The target is a bacterial toxin-antitoxin system protein.

Target sequence: MKKDFQAWHKKKEQVNDVEKRPFFHEREIWFCHLGANVGFEQDGVGEDFQRPIVIIRKFNNDICWVIPLSKTKKRNKYYFAFQFDAITTSVAILSQIRLLDAQRLSRRIGEMNKEEFRGLINKIKALLP

Starting binder: GEAEAEERARKLAEILVWEALEENGGDVDLAQRRLMADLRKRGISERIQNAVRRRFARVRASQ

Co-folded model of the target and the binder:
């Protein structure tokens, strides 16, 4: 599958120039500039290389761990489905957990409820040796 | 109130449109046609349908 790494490189420079990081918290769902990545790593979509993610851990005002969301129909130990809103189901792809700088966070669109988030975290823990 | 309902509809439209684009390979026309047909079939409120139409219009304008 061909990826537009040159367009992402230009966008990435702009993202890196963002002066101020937004306030963010665990359980929040954001669009982020995920970019064009290698192989089967999850990519952002469109000209801005965006994809929704859920923030699973905030280390400080700069650095967090996130899991990308998808509309995949896959269901196994690497996928956690939840209701983003009454209308749509989103799927967290646990194997795609990654570090992000908050400069990549574009816009907050919602939040997982505490029970769903606890389930997500438990499933992540179960993947660890 | 009305302002809160509009904001909720706007945020929901953002993810619905993004999901439709992902499912349809970035084809804006196909994504809009399919998503709008689905929302109508499910009886989704006109407020949400309008928010989706506005979001697609913004997507087209950014191209």

All structures and binding effects here are computed predictions, not measurements.

## Mutant 1: position 18

The swap is tryptophan 18 to glycine. In the parent, meaning the best binder so far, this first-helix residue rests against target Phe31, Arg51 and Pro52 and hydrogen-bonds to Gln50's backbone. The mutant is predicted to engage far less strongly, and the parent stays. No reliable pose emerges, probably because glycine leaves that surface uncovered.

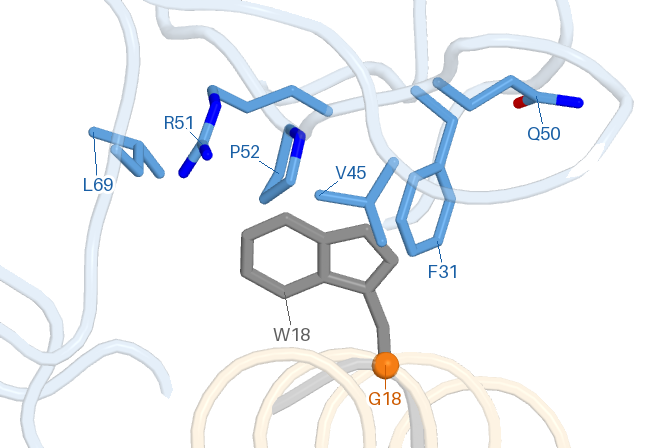
Tryptophan 18 (old, gray) to glycine (new, orange), overlaid on the parent's pose, with target Phe31, Arg51 and Pro52 (blue). The close-ups each come from a single predicted structure, whose polar contacts are dashed; the text counts only contacts that most of the models share.

## Mutant 2: positions 16 and 62

The swaps are leucine 16 to phenylalanine and serine 62 to histidine. The leucine touches target Ile87 and Thr88; the serine grazes target Glu47. With both, predicted binding ends up stronger, making this the parent. Both positions keep their partners, and the ring may cover its patch more fully.

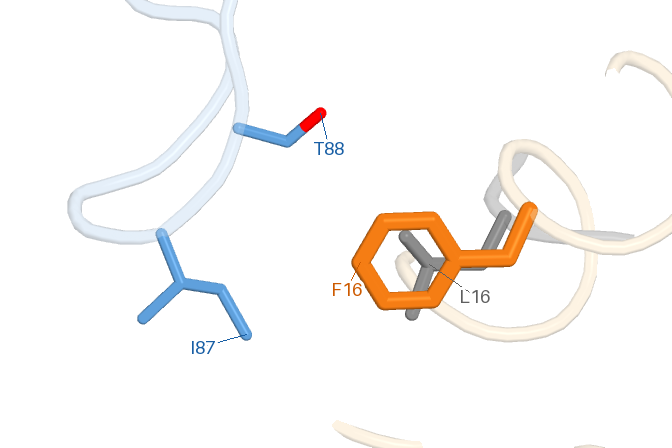
Leucine 16 to phenylalanine, beside target Ile87 and Thr88.

## Mutant 3: positions 11 and 62

Lysine 11 to tryptophan accompanies histidine 62 to tyrosine. The lysine lies against target Ile109, near positive Arg108; the histidine brushes target Glu47. The computed outcome is a large loss, and neither swap stays. The binder cannot be placed confidently, so neither can be singled out.

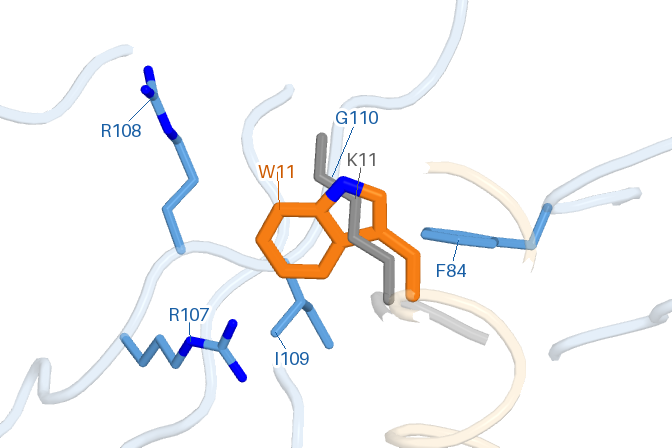
Lysine 11 to tryptophan, near target Arg108 and Ile109.

## Mutant 4: positions 18 and 55

This mutant changes tryptophan 18 to phenylalanine and arginine 55 to glutamate. The tryptophan covers target Phe31, Val45, Arg51 and Pro52; the arginine, on the third helix, approaches target Arg107. Modelled engagement is weaker, so the parent remains. Phenylalanine keeps the packing without the hydrogen bond to target Gln50, while glutamate finds no steady partner. Either swap could be responsible.

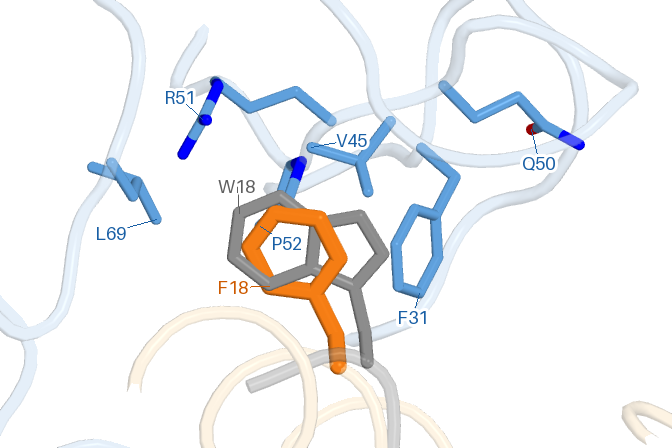
Tryptophan 18 to phenylalanine, among target Phe31, Val45, Arg51 and Pro52.

## Mutant 5: positions 8 and 12

Arginine 8 to leucine joins leucine 12 to alanine. The arginine forms a salt bridge with target Asp85; binder Leu12 contacts target Phe84, Asp85 and Ile87. Swap these in and the binder is predicted to be far weaker, so both are dropped. Losing a charge pair and nonpolar bulk together may explain why no dependable pose appears.

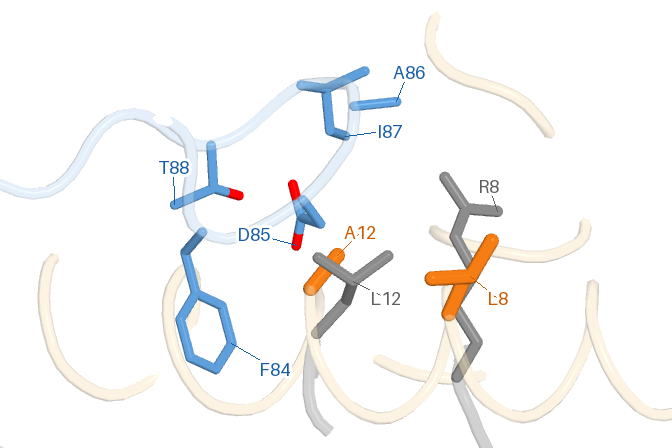
Arginine 8 to leucine and leucine 12 to alanine, near target Phe84, Asp85 and Ile87.

## Mutant 6: positions 14 and 22

The swaps are glutamate 14 to isoleucine and glutamate 22 to aspartate. These glutamates pair with target Arg107 and Arg51, respectively. The predicted result is a large loss, and the parent stands. The pose is uncertain, but removing one charge and shortening the other's reach could disrupt both salt bridges.

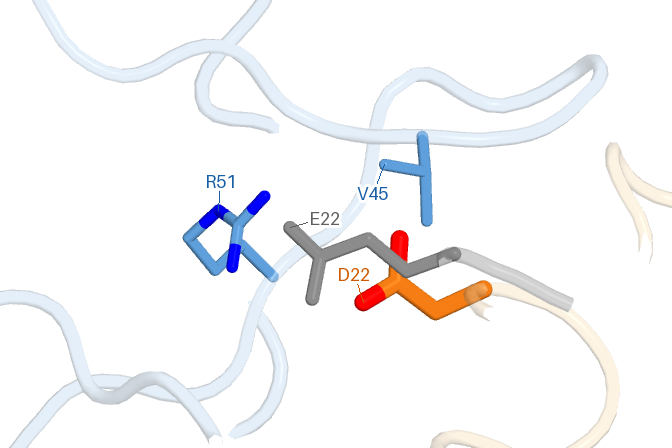
Glutamate 22 to aspartate, beside target Val45 and Arg51.

## Mutant 7: position 16

The lone swap is phenylalanine 16 to leucine, where the ring meets target Ile87 and Thr88. The mutant is predicted to engage less strongly and is set aside. Leucine reaches only target Thr88, suggesting that the ring's wider coverage helps this parent.

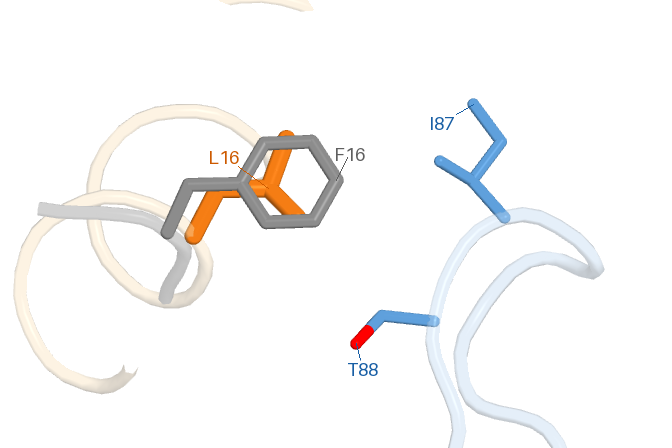
Phenylalanine 16 to leucine, beside target Ile87 and Thr88.

## Mutant 8: positions 15 and 22

Isoleucine 15 to leucine comes with glutamate 22 to leucine. The isoleucine nestles among target Pro52, Phe84 and Ile109; the glutamate touches target Val45 and pairs with Arg51. Computed binding ends up far weaker, and neither is kept. No trustworthy pose results, perhaps because leucine cannot form the salt bridge.

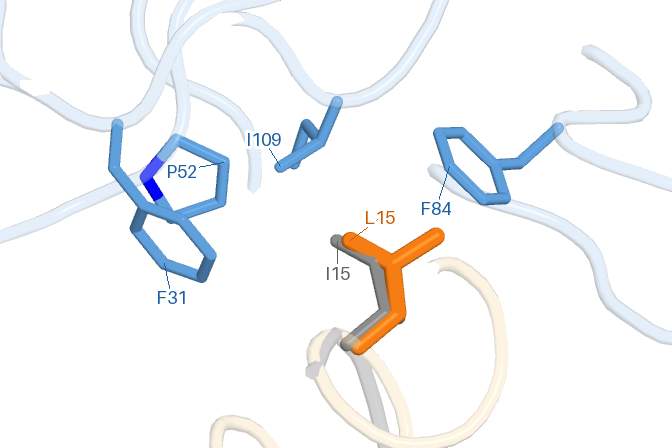
Isoleucine 15 to leucine, overlaid on the parent's pose, among target Pro52, Phe84 and Ile109.

## Mutant 9: positions 22 and 44

Glutamate 22 to leucine now accompanies isoleucine 44 to serine. The glutamate pairs with target Arg51; the isoleucine, in a loop, leans on target Ile87. The modelled outcome is a large loss, leaving the parent unchanged. Placement is again unreliable. Suspicion falls on losing binder Glu22, although that swap is not isolated.

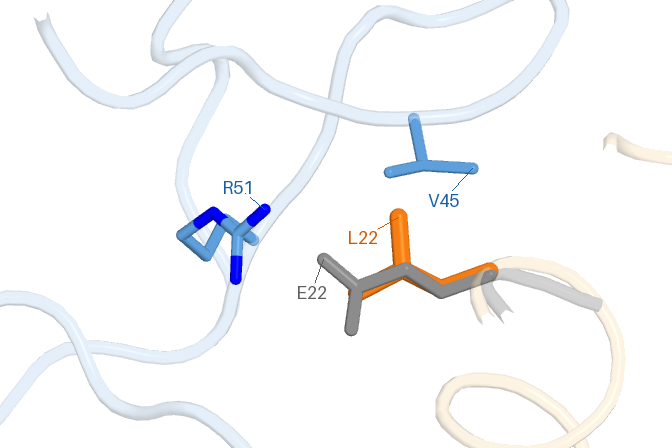
Glutamate 22 to leucine, overlaid on the parent's pose, beside target Val45 and Arg51.

## Mutant 10: positions 15 and 19

The swaps are isoleucine 15 to leucine and glutamate 19 to glutamine. The isoleucine contacts target Pro52, Phe84 and Ile109; the glutamate pairs with target Lys71. The mutant is predicted to engage more strongly and becomes the parent. Leucine keeps the same neighbours. Glutamine trades the salt bridge for hydrogen bonds to target Thr88, Ser90 and Thr89's backbone. An amide both donates and accepts, which may suit this polar strand, though either swap could contribute.

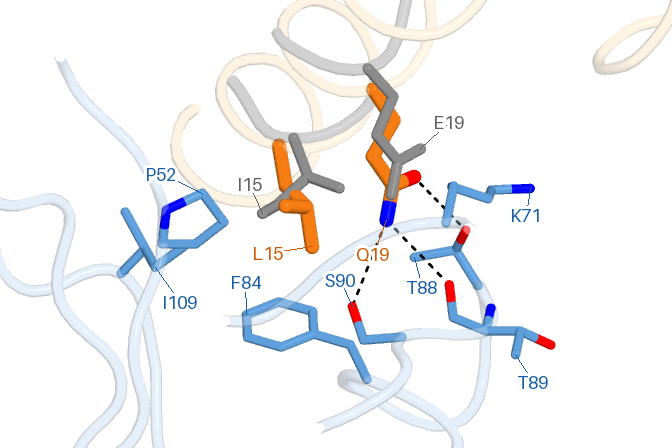
Isoleucine 15 to leucine and glutamate 19 to glutamine, with target Phe84, Thr88, Thr89 and Ser90.

## Mutant 11: positions 8 and 15

Arginine 8 to asparagine joins leucine 15 to threonine. The arginine pairs with target Asp85; the leucine sits among target Pro52, Phe84 and Ile109. Swap both and expected binding is far weaker, so the parent stays. No clear pose emerges. Asparagine lacks the charge, and threonine is probably too small and polar.

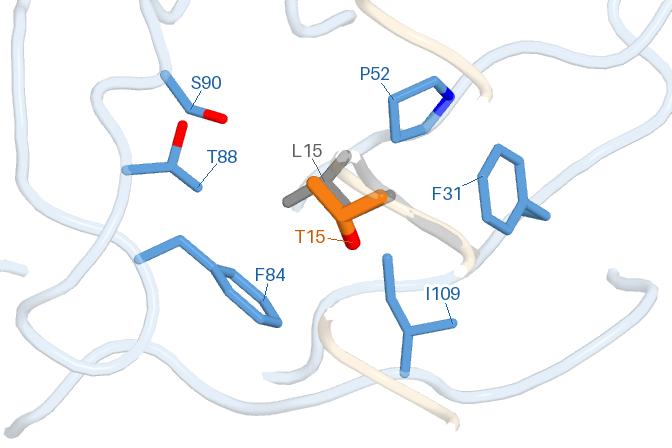
Leucine 15 to threonine, overlaid on the parent's pose, among target Pro52, Phe84 and Ile109.

## Mutant 12: positions 12 and 19

This mutant changes leucine 12 to alanine and glutamine 19 to aspartate. The leucine touches target Phe84, Asp85 and Ile87; the glutamine hydrogen-bonds along target Thr88 to Ser90. The predicted outcome is a large loss, and both are discarded. The pose is unresolved; both replacements may fall short of their partners.

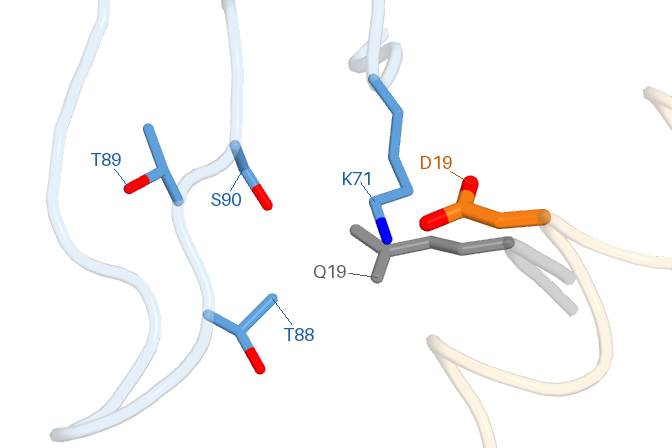
Glutamine 19 to aspartate, near target Lys71, Thr88, Thr89 and Ser90.

## Mutant 13: position 18

Tryptophan 18 to phenylalanine now comes alone. The tryptophan covers target Phe31, Val45, Arg51 and Pro52 and bonds to Gln50's backbone. The mutant is computed to engage more strongly and becomes the parent. Phenylalanine retains the packing, so the hydrogen bond appears dispensable, but the contacts do not explain the gain. Mutant 4's loss may therefore reflect its Glu55 or its different parent.

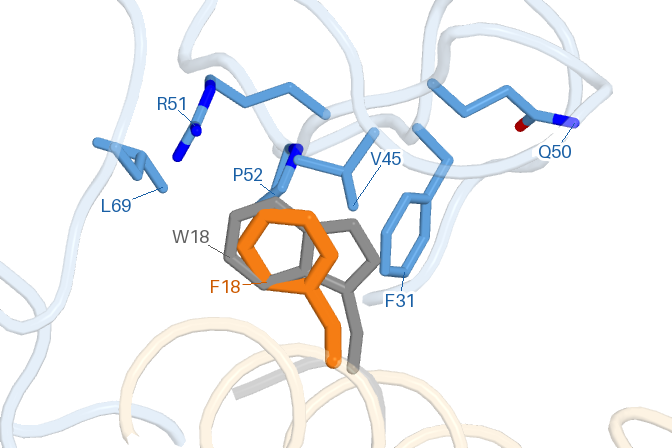
Tryptophan 18 to phenylalanine, with target Phe31, Gln50, Arg51 and Pro52.

## Mutant 14: positions 15 and 23

The swaps are leucine 15 to isoleucine and glutamate 23 to lysine. The leucine meets target Pro52, Phe84, Thr88 and Ile109; the glutamate lies against target Lys71. Predicted binding ends up weaker, and the parent remains. Isoleucine misses target Thr88, and lysine holds no steady contact, possibly repelled by target Lys71.

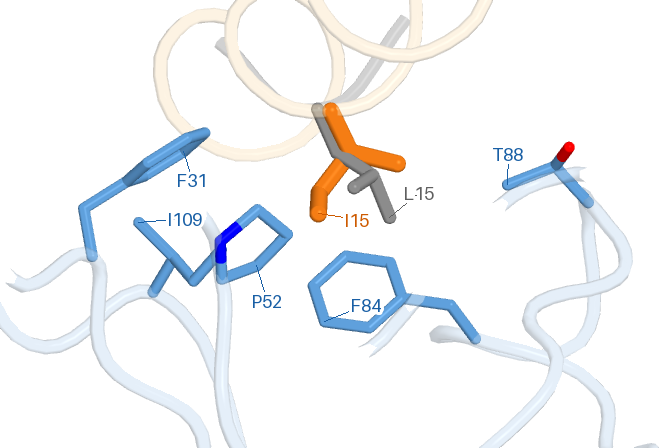
Leucine 15 to isoleucine, among target Pro52, Phe84, Thr88 and Ile109.

## Mutant 15: position 12

The swap is leucine 12 to phenylalanine, where leucine contacts target Phe84, Asp85 and Ile87. The computed outcome is a large loss, so leucine stays. The ring keeps those partners, but binder Leu15 loses target Ile109, suggesting that extra bulk disturbs neighbouring packing.

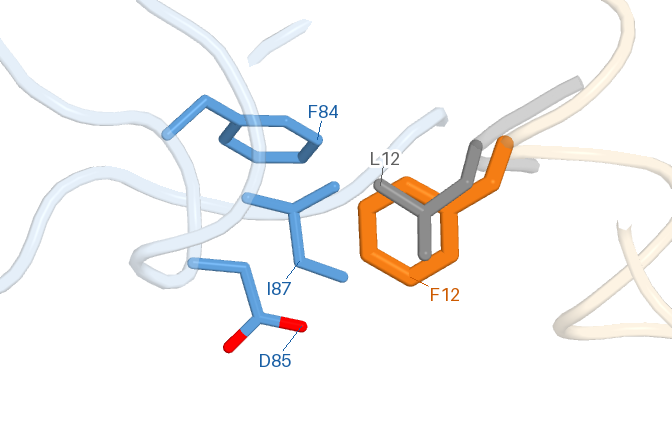
Leucine 12 to phenylalanine, beside target Phe84, Asp85 and Ile87.

## Mutant 16: positions 16 and 62

Phenylalanine 16 to histidine accompanies histidine 62 to asparagine. The phenylalanine covers target Ile87 and Thr88; binder His62 skims target Glu47. The mutant is predicted to engage far less strongly and is dropped. Binder His16 hydrogen-bonds to target Thr88, but binder Gln19 loses its own bond there, and binder Arg8 loses its salt bridge. A polar ring may unsettle this patch, though the swaps are not separated.

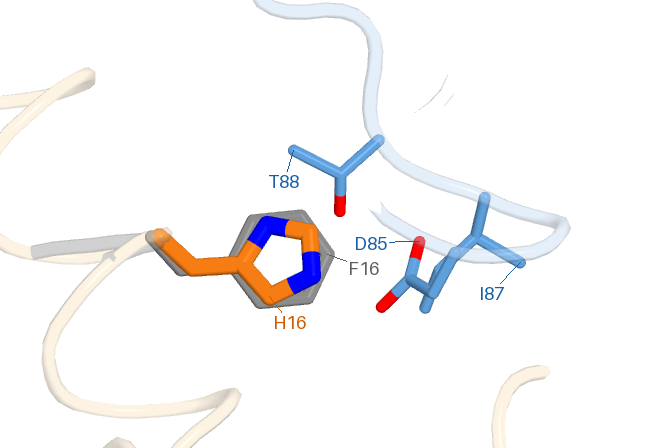
Phenylalanine 16 to histidine, near target Asp85, Ile87 and Thr88.

## Mutant 17: positions 14 and 16

The swaps are glutamate 14 to glutamine and phenylalanine 16 to leucine. The glutamate pairs with target Arg107; the ring rests on target Ile87 and Thr88. Swap these in and modelled binding is stronger, so both are kept. Glutamine hydrogen-bonds to target Arg107 and also touches Ile109, while leucine retains the ring's partners. Since leucine alone fares worse in mutant 7, glutamine plausibly helps, although the parents differ.

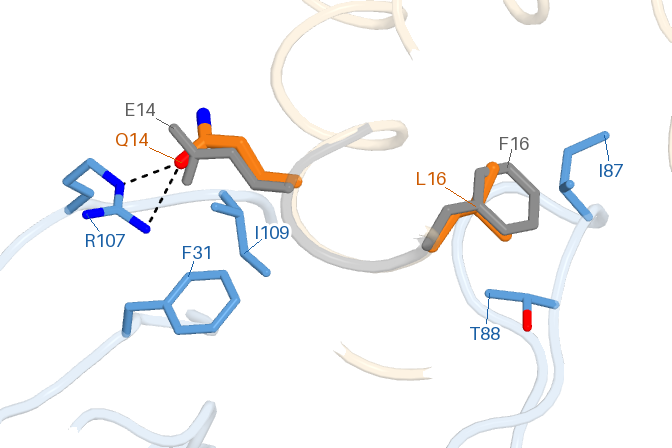
Glutamate 14 to glutamine and phenylalanine 16 to leucine, with target Ile87, Thr88, Arg107 and Ile109.

## What the predictions favor

Mutant 17 is the best overall, predicted to bind far better than the starting design.

Final binder: GEAEAEERARKLAQLLVFQALEENGGDVDLAQRRLMADLRKRGISERIQNAVRRRFARVRAHQ

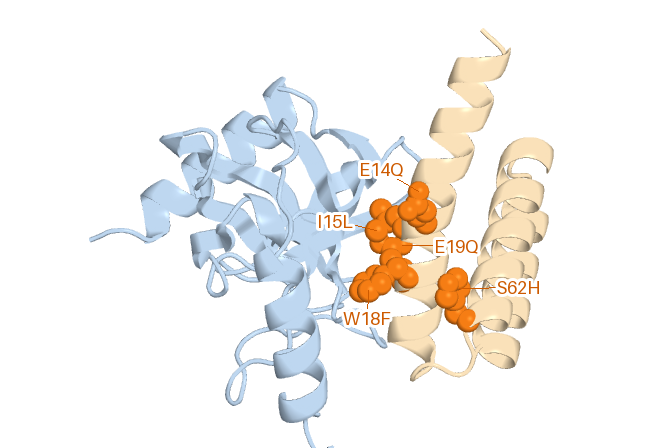
The final complex, target pale blue and binder pale orange, with side chains that differ from the start as orange spheres.

The binder's first helix carries the interface. The predictions favor a nonpolar centre: Leu12 against target Phe84 and Ile87, Leu15 among target Pro52, Phe84 and Ile109, and an aromatic residue at 18, here phenylalanine, over target Phe31 and Pro52. Binder position 16 takes leucine or phenylalanine, depending on the surrounding sequence.

Around this centre, the favored binder places glutamines at 14 and 19, facing target Arg107 and Thr88. It also keeps complementary charges: Arg8 near target Asp85, Glu22 by target Arg51, and Glu23 by target Lys71.

The clearest things to avoid in the binder are glycine at 18 and phenylalanine at 12. With less certainty, because the swaps come in pairs, the predictions also disfavor alanine at 12, polar residues at 15 or 16, aspartate at 19, lysine at 23, and replacing Arg8 or Glu22.